User: The target is phosphopantothenoylcysteine decarboxylase from Streptophytina: MQTKQVNVSPRKPHILLAASGSVAAIKFSNICRCFCEWAEINEVATKASLHFIDRASLPKDVTLCTDEDEWSSWKKIGDSVLHIELRRWADIMIIAPLSANTLAKIACGLGDNLLTCIVRAWDYNKPLFVAPAMNTFMWNNPFSERHLMSIDELGISIIPPISKSLACGDYGNGAMAEPSQIYSTVRLF

The starting binder, a nanobody, is: QVQLQESGGGLVQPGGSLRLSCAASGFDFSIYWMNWVRQAPEKGLEWVSAISQYGGQKYYKDSVKGRFTVSRDNAKNTLYLQMNSLKPEDAAQYYCAKSLFPSGYFIDYRGQGTQVTVSS

Where do they meet?

Reply: The binder's CDR2 loop surrounds target D152, hydrogen-bonding to it through the S52 and Q57 side chains and the backbone of Y54, G55 and G56. CDR1 rests on target P160, and CDR3 lies against target T185, L188 and F189. Numbering is sequential along each chain, not by an antibody scheme. Every structure and effect on binding here is computed, not measured.

User: With the starting design as the baseline, would Q57K/F106G be a gain or a loss for binding?

Reply: A large predicted loss. Binder Q57 hydrogen-bonds to the target's D152 side chain and to the backbone of D152 and I156, while binder F106 only grazes target L188. The new design has no reliable placement. Lysine may be unable to reproduce the amide's bonds, but the two swaps cannot be judged separately.

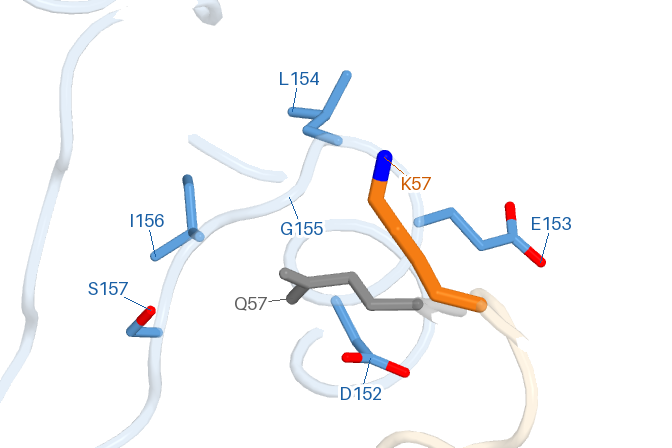
Q57K near target D152, G155 and I156, with the old side chain gray, the new one orange and target residues blue. Here and below, any dashes link polar atoms that lie close in one sampled model; only those that persist from model to model count as bonds in the text.

User: Is the F101V version a better binder than the baseline?

Reply: No, they are predicted to be on par. Binder F101, in CDR3, lies against target T185 and L188, and valine keeps only T185. The aromatic ring seems dispensable, but the baseline stays.

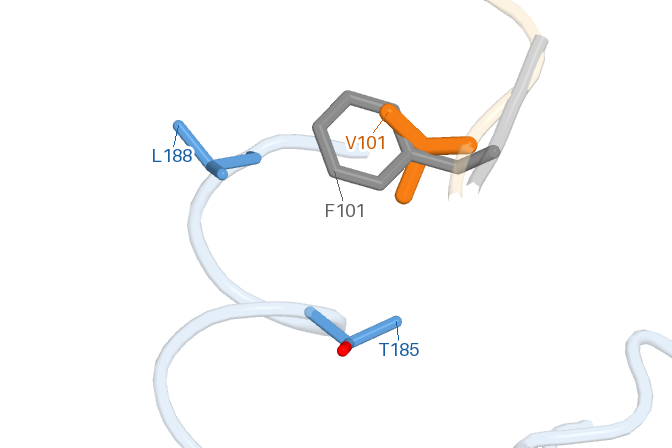
F101V beside target T185 and L188.

User: Say I31Y goes into CDR1. Gain, loss, or no real change?

Reply: A predicted gain. Isoleucine touches only target P160, whereas tyrosine also reaches W139 and P161. Aromatic rings fit well against proline and tryptophan, which probably explains the benefit. I31Y joins the baseline.

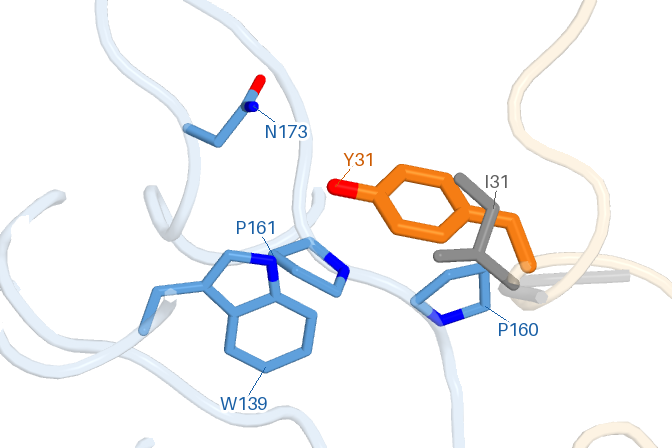
I31Y among target W139, P160, P161 and N173.

User: Would Y105F be a gain or a loss?

Reply: Neither, by the prediction. In this baseline, binder position 105 in CDR3 makes no lasting target contact with or without its hydroxyl, so there is apparently little to lose. Tyrosine stays.

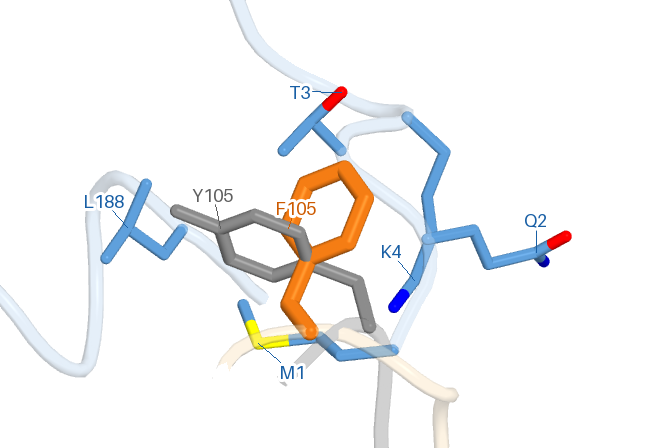
Y105F with target L188 and M1 through K4.

User: Does the G55N design bind better than the baseline?

Reply: No, it is predicted to be a far poorer binder. Binder G55 bonds to target D152 through its backbone, and with asparagine no convincing complex emerges. Glycine allows tight turns and close approach, either of which a side chain could spoil.

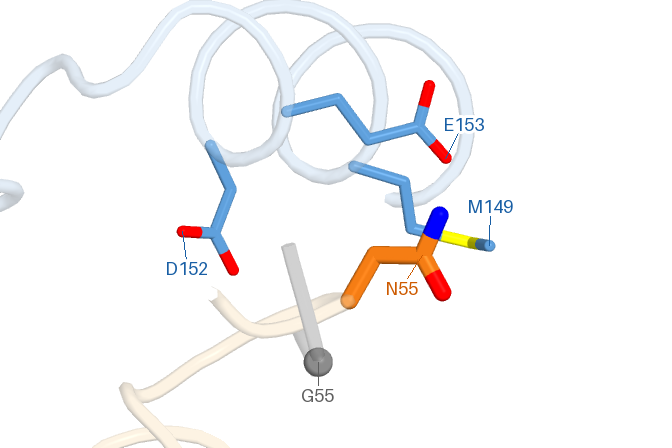
G55N laid onto the earlier design's pose, near target M149, D152 and E153.

User: Suppose the binder carries Q57L. Gain, loss, or no real change?

Reply: A large computed loss. Leucine is roughly glutamine's size but lacks the amide that bonds to target D152 and I156, and the binder's position becomes uncertain. With only one swap in play, this suggests that those polar bonds matter.

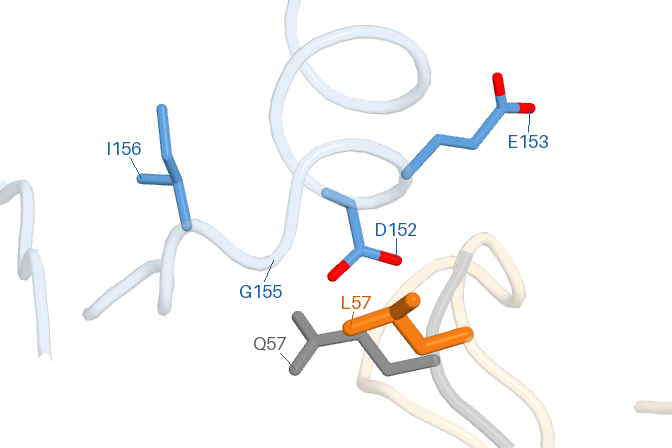
Q57L beside target D152, G155 and I156.

User: Would I107L help or hurt binding?

Reply: Neither, as modelled. Both side chains at this CDR3 position lack a consistent target contact. Elsewhere, binder Y31 picks up a hydrogen bond to target W139 without evident benefit, and the baseline is unchanged.

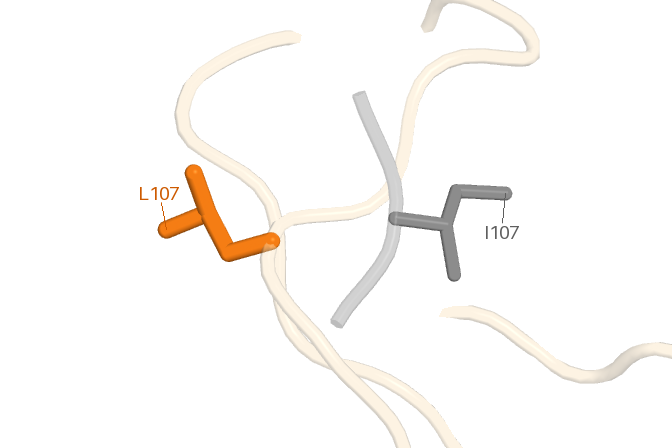
I107L with the old binder laid onto the new pose and no target residue close enough to draw.

User: Is the G55R version a better binder?

Reply: No, it is expected to be much poorer. The backbone bond from binder G55 to target D152 gives way to a complex that cannot be reliably placed. Since neutral asparagine fares as badly as long, charged arginine, losing glycine is the likely problem.

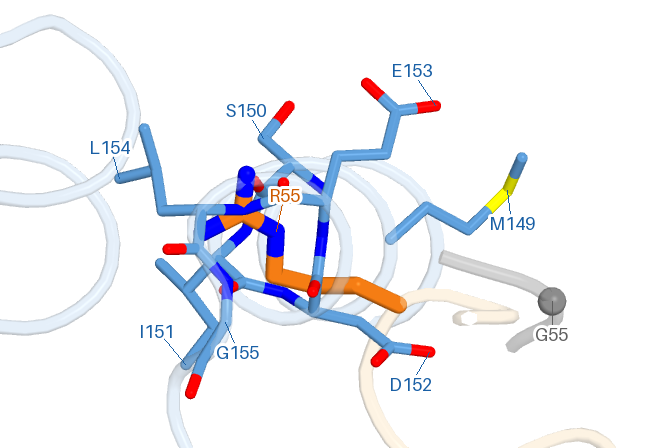
G55R laid onto the earlier design's pose, alongside target M149 through G155.

User: Say S52D/L100V goes in. Gain, loss, or no real change?

Reply: A large predicted loss. Binder S52 hydrogen-bonds to target D152, and binder L100 in CDR3 just brushes target P160. The new design yields no trustworthy contacts. An aspartate facing target D152 would plausibly repel it, though the valine may contribute too.

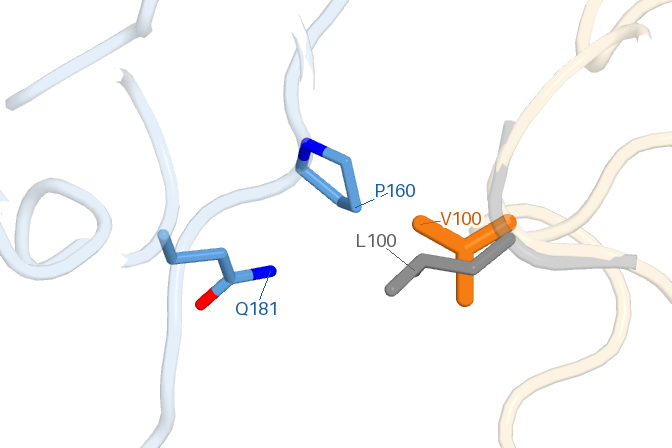
L100V laid onto the earlier design's pose, near target P160 and Q181.

User: Would S103G be a gain or a loss?

Reply: Neither is predicted. Binder S103, in CDR3, has no settled partner, and glycine only skims target M1. The serine side chain seems to add little, and the baseline stands.

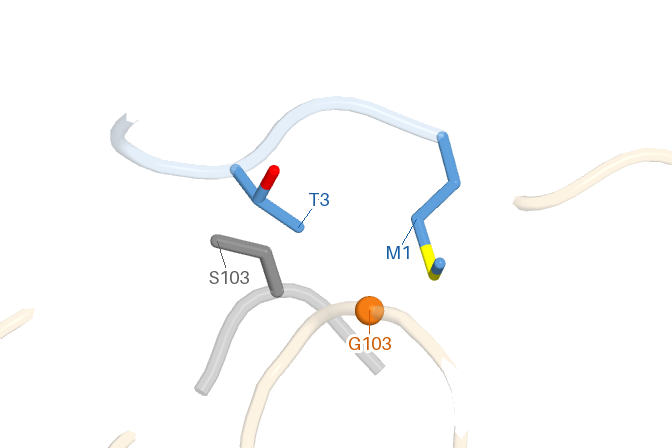
S103G near target M1 and T3.

User: Does Y31K make a better binder than the baseline?

Reply: No, a poorer one in the prediction. Lysine keeps contact with target P160 and adds a hydrogen bond to the P161 backbone, but gives up tyrosine's packing against W139 and P161. The bond apparently does not make up for the broad ring, so binder Y31 stays.

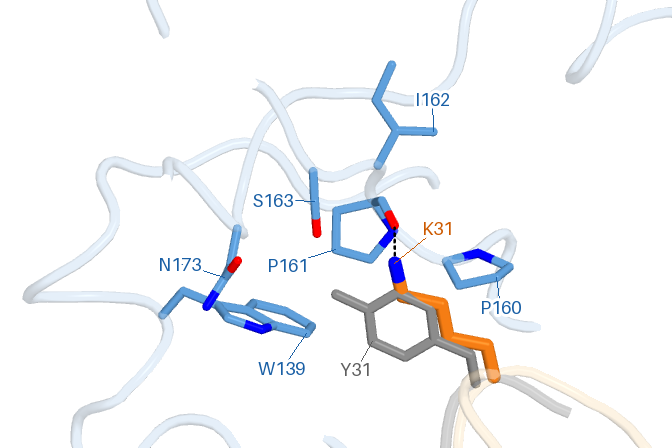
Y31K among target W139, P160, P161 and S163.

User: Suppose the swaps are S52I/S103Y. Gain, loss, or no real change?

Reply: A large modelled loss. Isoleucine removes the binder hydroxyl that bonds to target D152, tyrosine adds bulk where serine has no regular contact, and no dependable arrangement results. Both designs that replace binder S52 fare badly, which casts suspicion on that change, although neither isolates it.

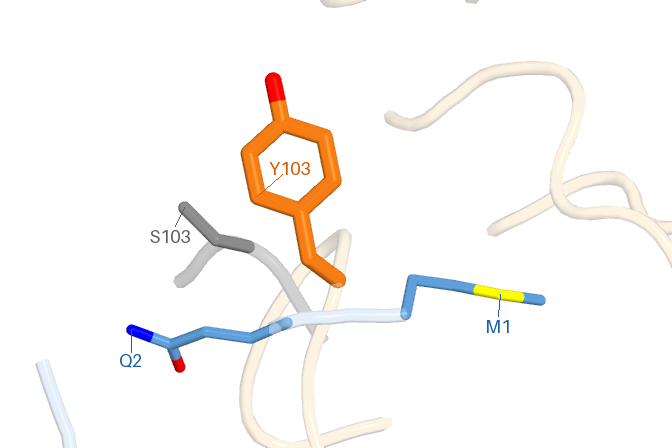
S103Y laid onto the earlier design's pose, near target M1 and Q2.

User: Would Q53I be a gain or a loss?

Reply: A loss, and predicted to be large. Binder Q53, in CDR2, hydrogen-bonds to the backbone of target I158. Isoleucine's side chain cannot, and the design finds no clear docking position. The missing bond is a likely cause, though a branched side chain might also distort the loop.

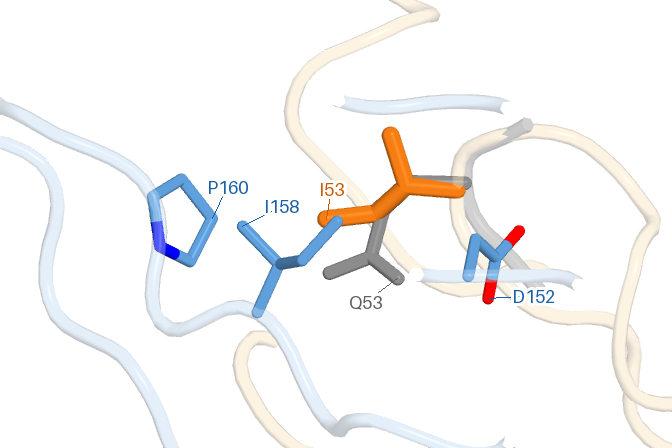
Q53I beside target D152, I158 and P160.

User: Is the F101L/F106E design a better binder than the baseline?

Reply: Yes, it is predicted to be the better binder. In this baseline, binder F101 rests only on target L188, while leucine meets T185, L188 and F189. Binder position 106 goes from no stable contact to a faint one with target L188. Leucine may fit this largely hydrophobic patch more snugly, but the credit belongs to the pair, and both join the baseline.

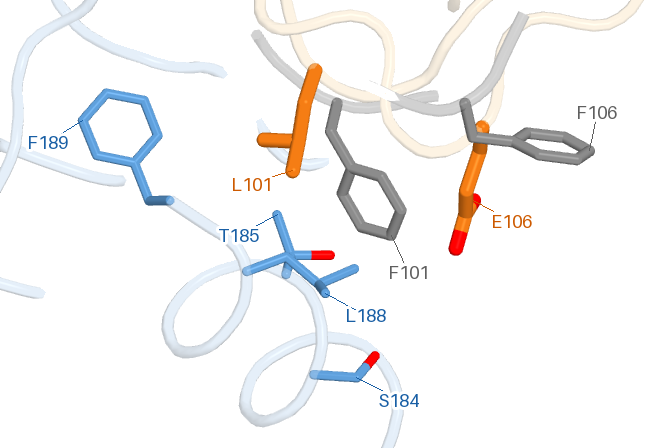
F101L/F106E with target S184, T185, L188 and F189.

User: Say P102G is added. Gain, loss, or no real change?

Reply: A computed gain. Binder P102, in CDR3, leans on target M1 in this baseline, while glycine has no persistent contact. A hydrogen bond from binder D28 to target S163 also disappears, so the contacts do not explain the result. Glycine may let the loop relax. P102G is carried forward.

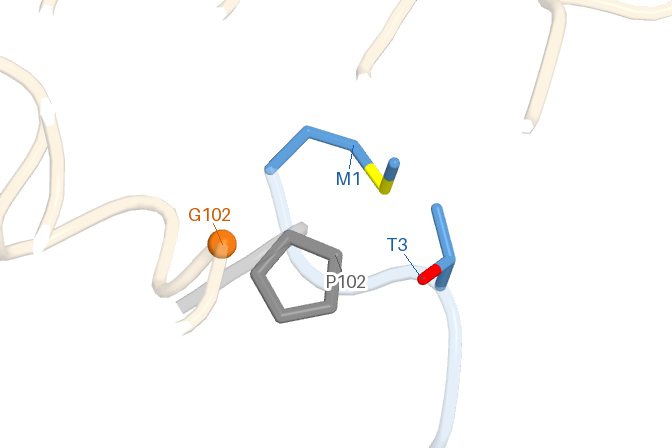
P102G near target M1 and T3.

User: Would S103P/I107L be a gain or a loss?

Reply: A predicted gain. Neither binder position holds on to the target before or after, but the pose shifts. Binder Y105 now bonds to the backbone of target T185 and rests against L188, while binder Y31 loses a hydrogen bond to target W139. I107L alone makes little difference on an earlier baseline, so proline may be reshaping CDR3, though the swaps could act together. Both enter the baseline.

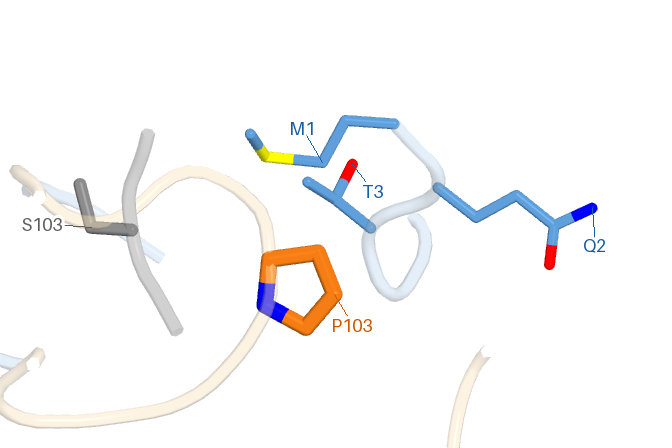
S103P with the old binder laid onto the new pose, near target M1, Q2 and T3.

User: Which design is best overall?

Reply: The one carrying I31Y/F101L/P102G/S103P/F106E/I107L. It is predicted to bind far better than the start, with a confidently modelled interface.

Its sequence is: QVQLQESGGGLVQPGGSLRLSCAASGFDFSYYWMNWVRQAPEKGLEWVSAISQYGGQKYYKDSVKGRFTVSRDNAKNTLYLQMNSLKPEDAAQYYCAKSLLGPGYELDYRGQGTQVTVSS

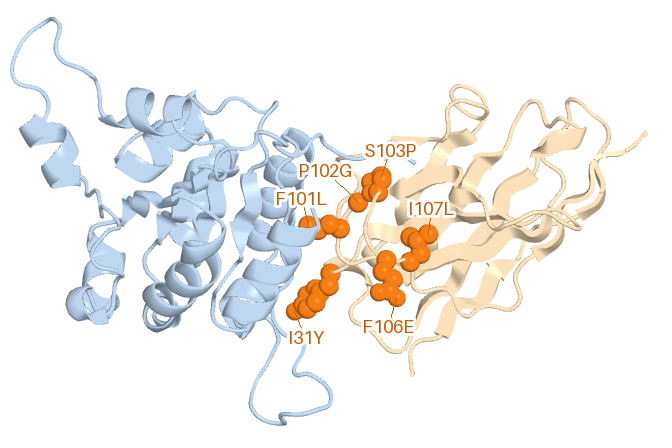
The whole final complex, with the target pale blue, the binder pale orange and side chains that differ from the start as orange spheres.

User: What does this target want from a binder?

Reply: The predictions favor an intact CDR2 hydrogen-bond network around target D152 and the nearby backbone. On the binder, that means glutamines at 53 and 57, glycine at 55 and probably serine at 52. Binder Y54, which covers target E145, L148, M149 and I158, belongs to this network along with binder G56, though neither is varied.

In CDR1, they favor tyrosine at binder position 31 over isoleucine or lysine, its ring spanning target W139, P160 and P161. Binder D28 also bonds to target S163 in the final model.

In CDR3, the favored design sets binder L100 against target P160 and T185, binder L101 against target F129, S157 and T185, and binder Y105 against target T185, L188 and F189. Binder G102 and P103 may help through loop shape rather than contact.

CDR3 appears to have the most room for change. The swaps to avoid, by these predictions, are those that remove the ring at binder position 31, add a side chain at 55, or replace CDR2's hydrogen-bonding side chains with hydrophobic or charged ones.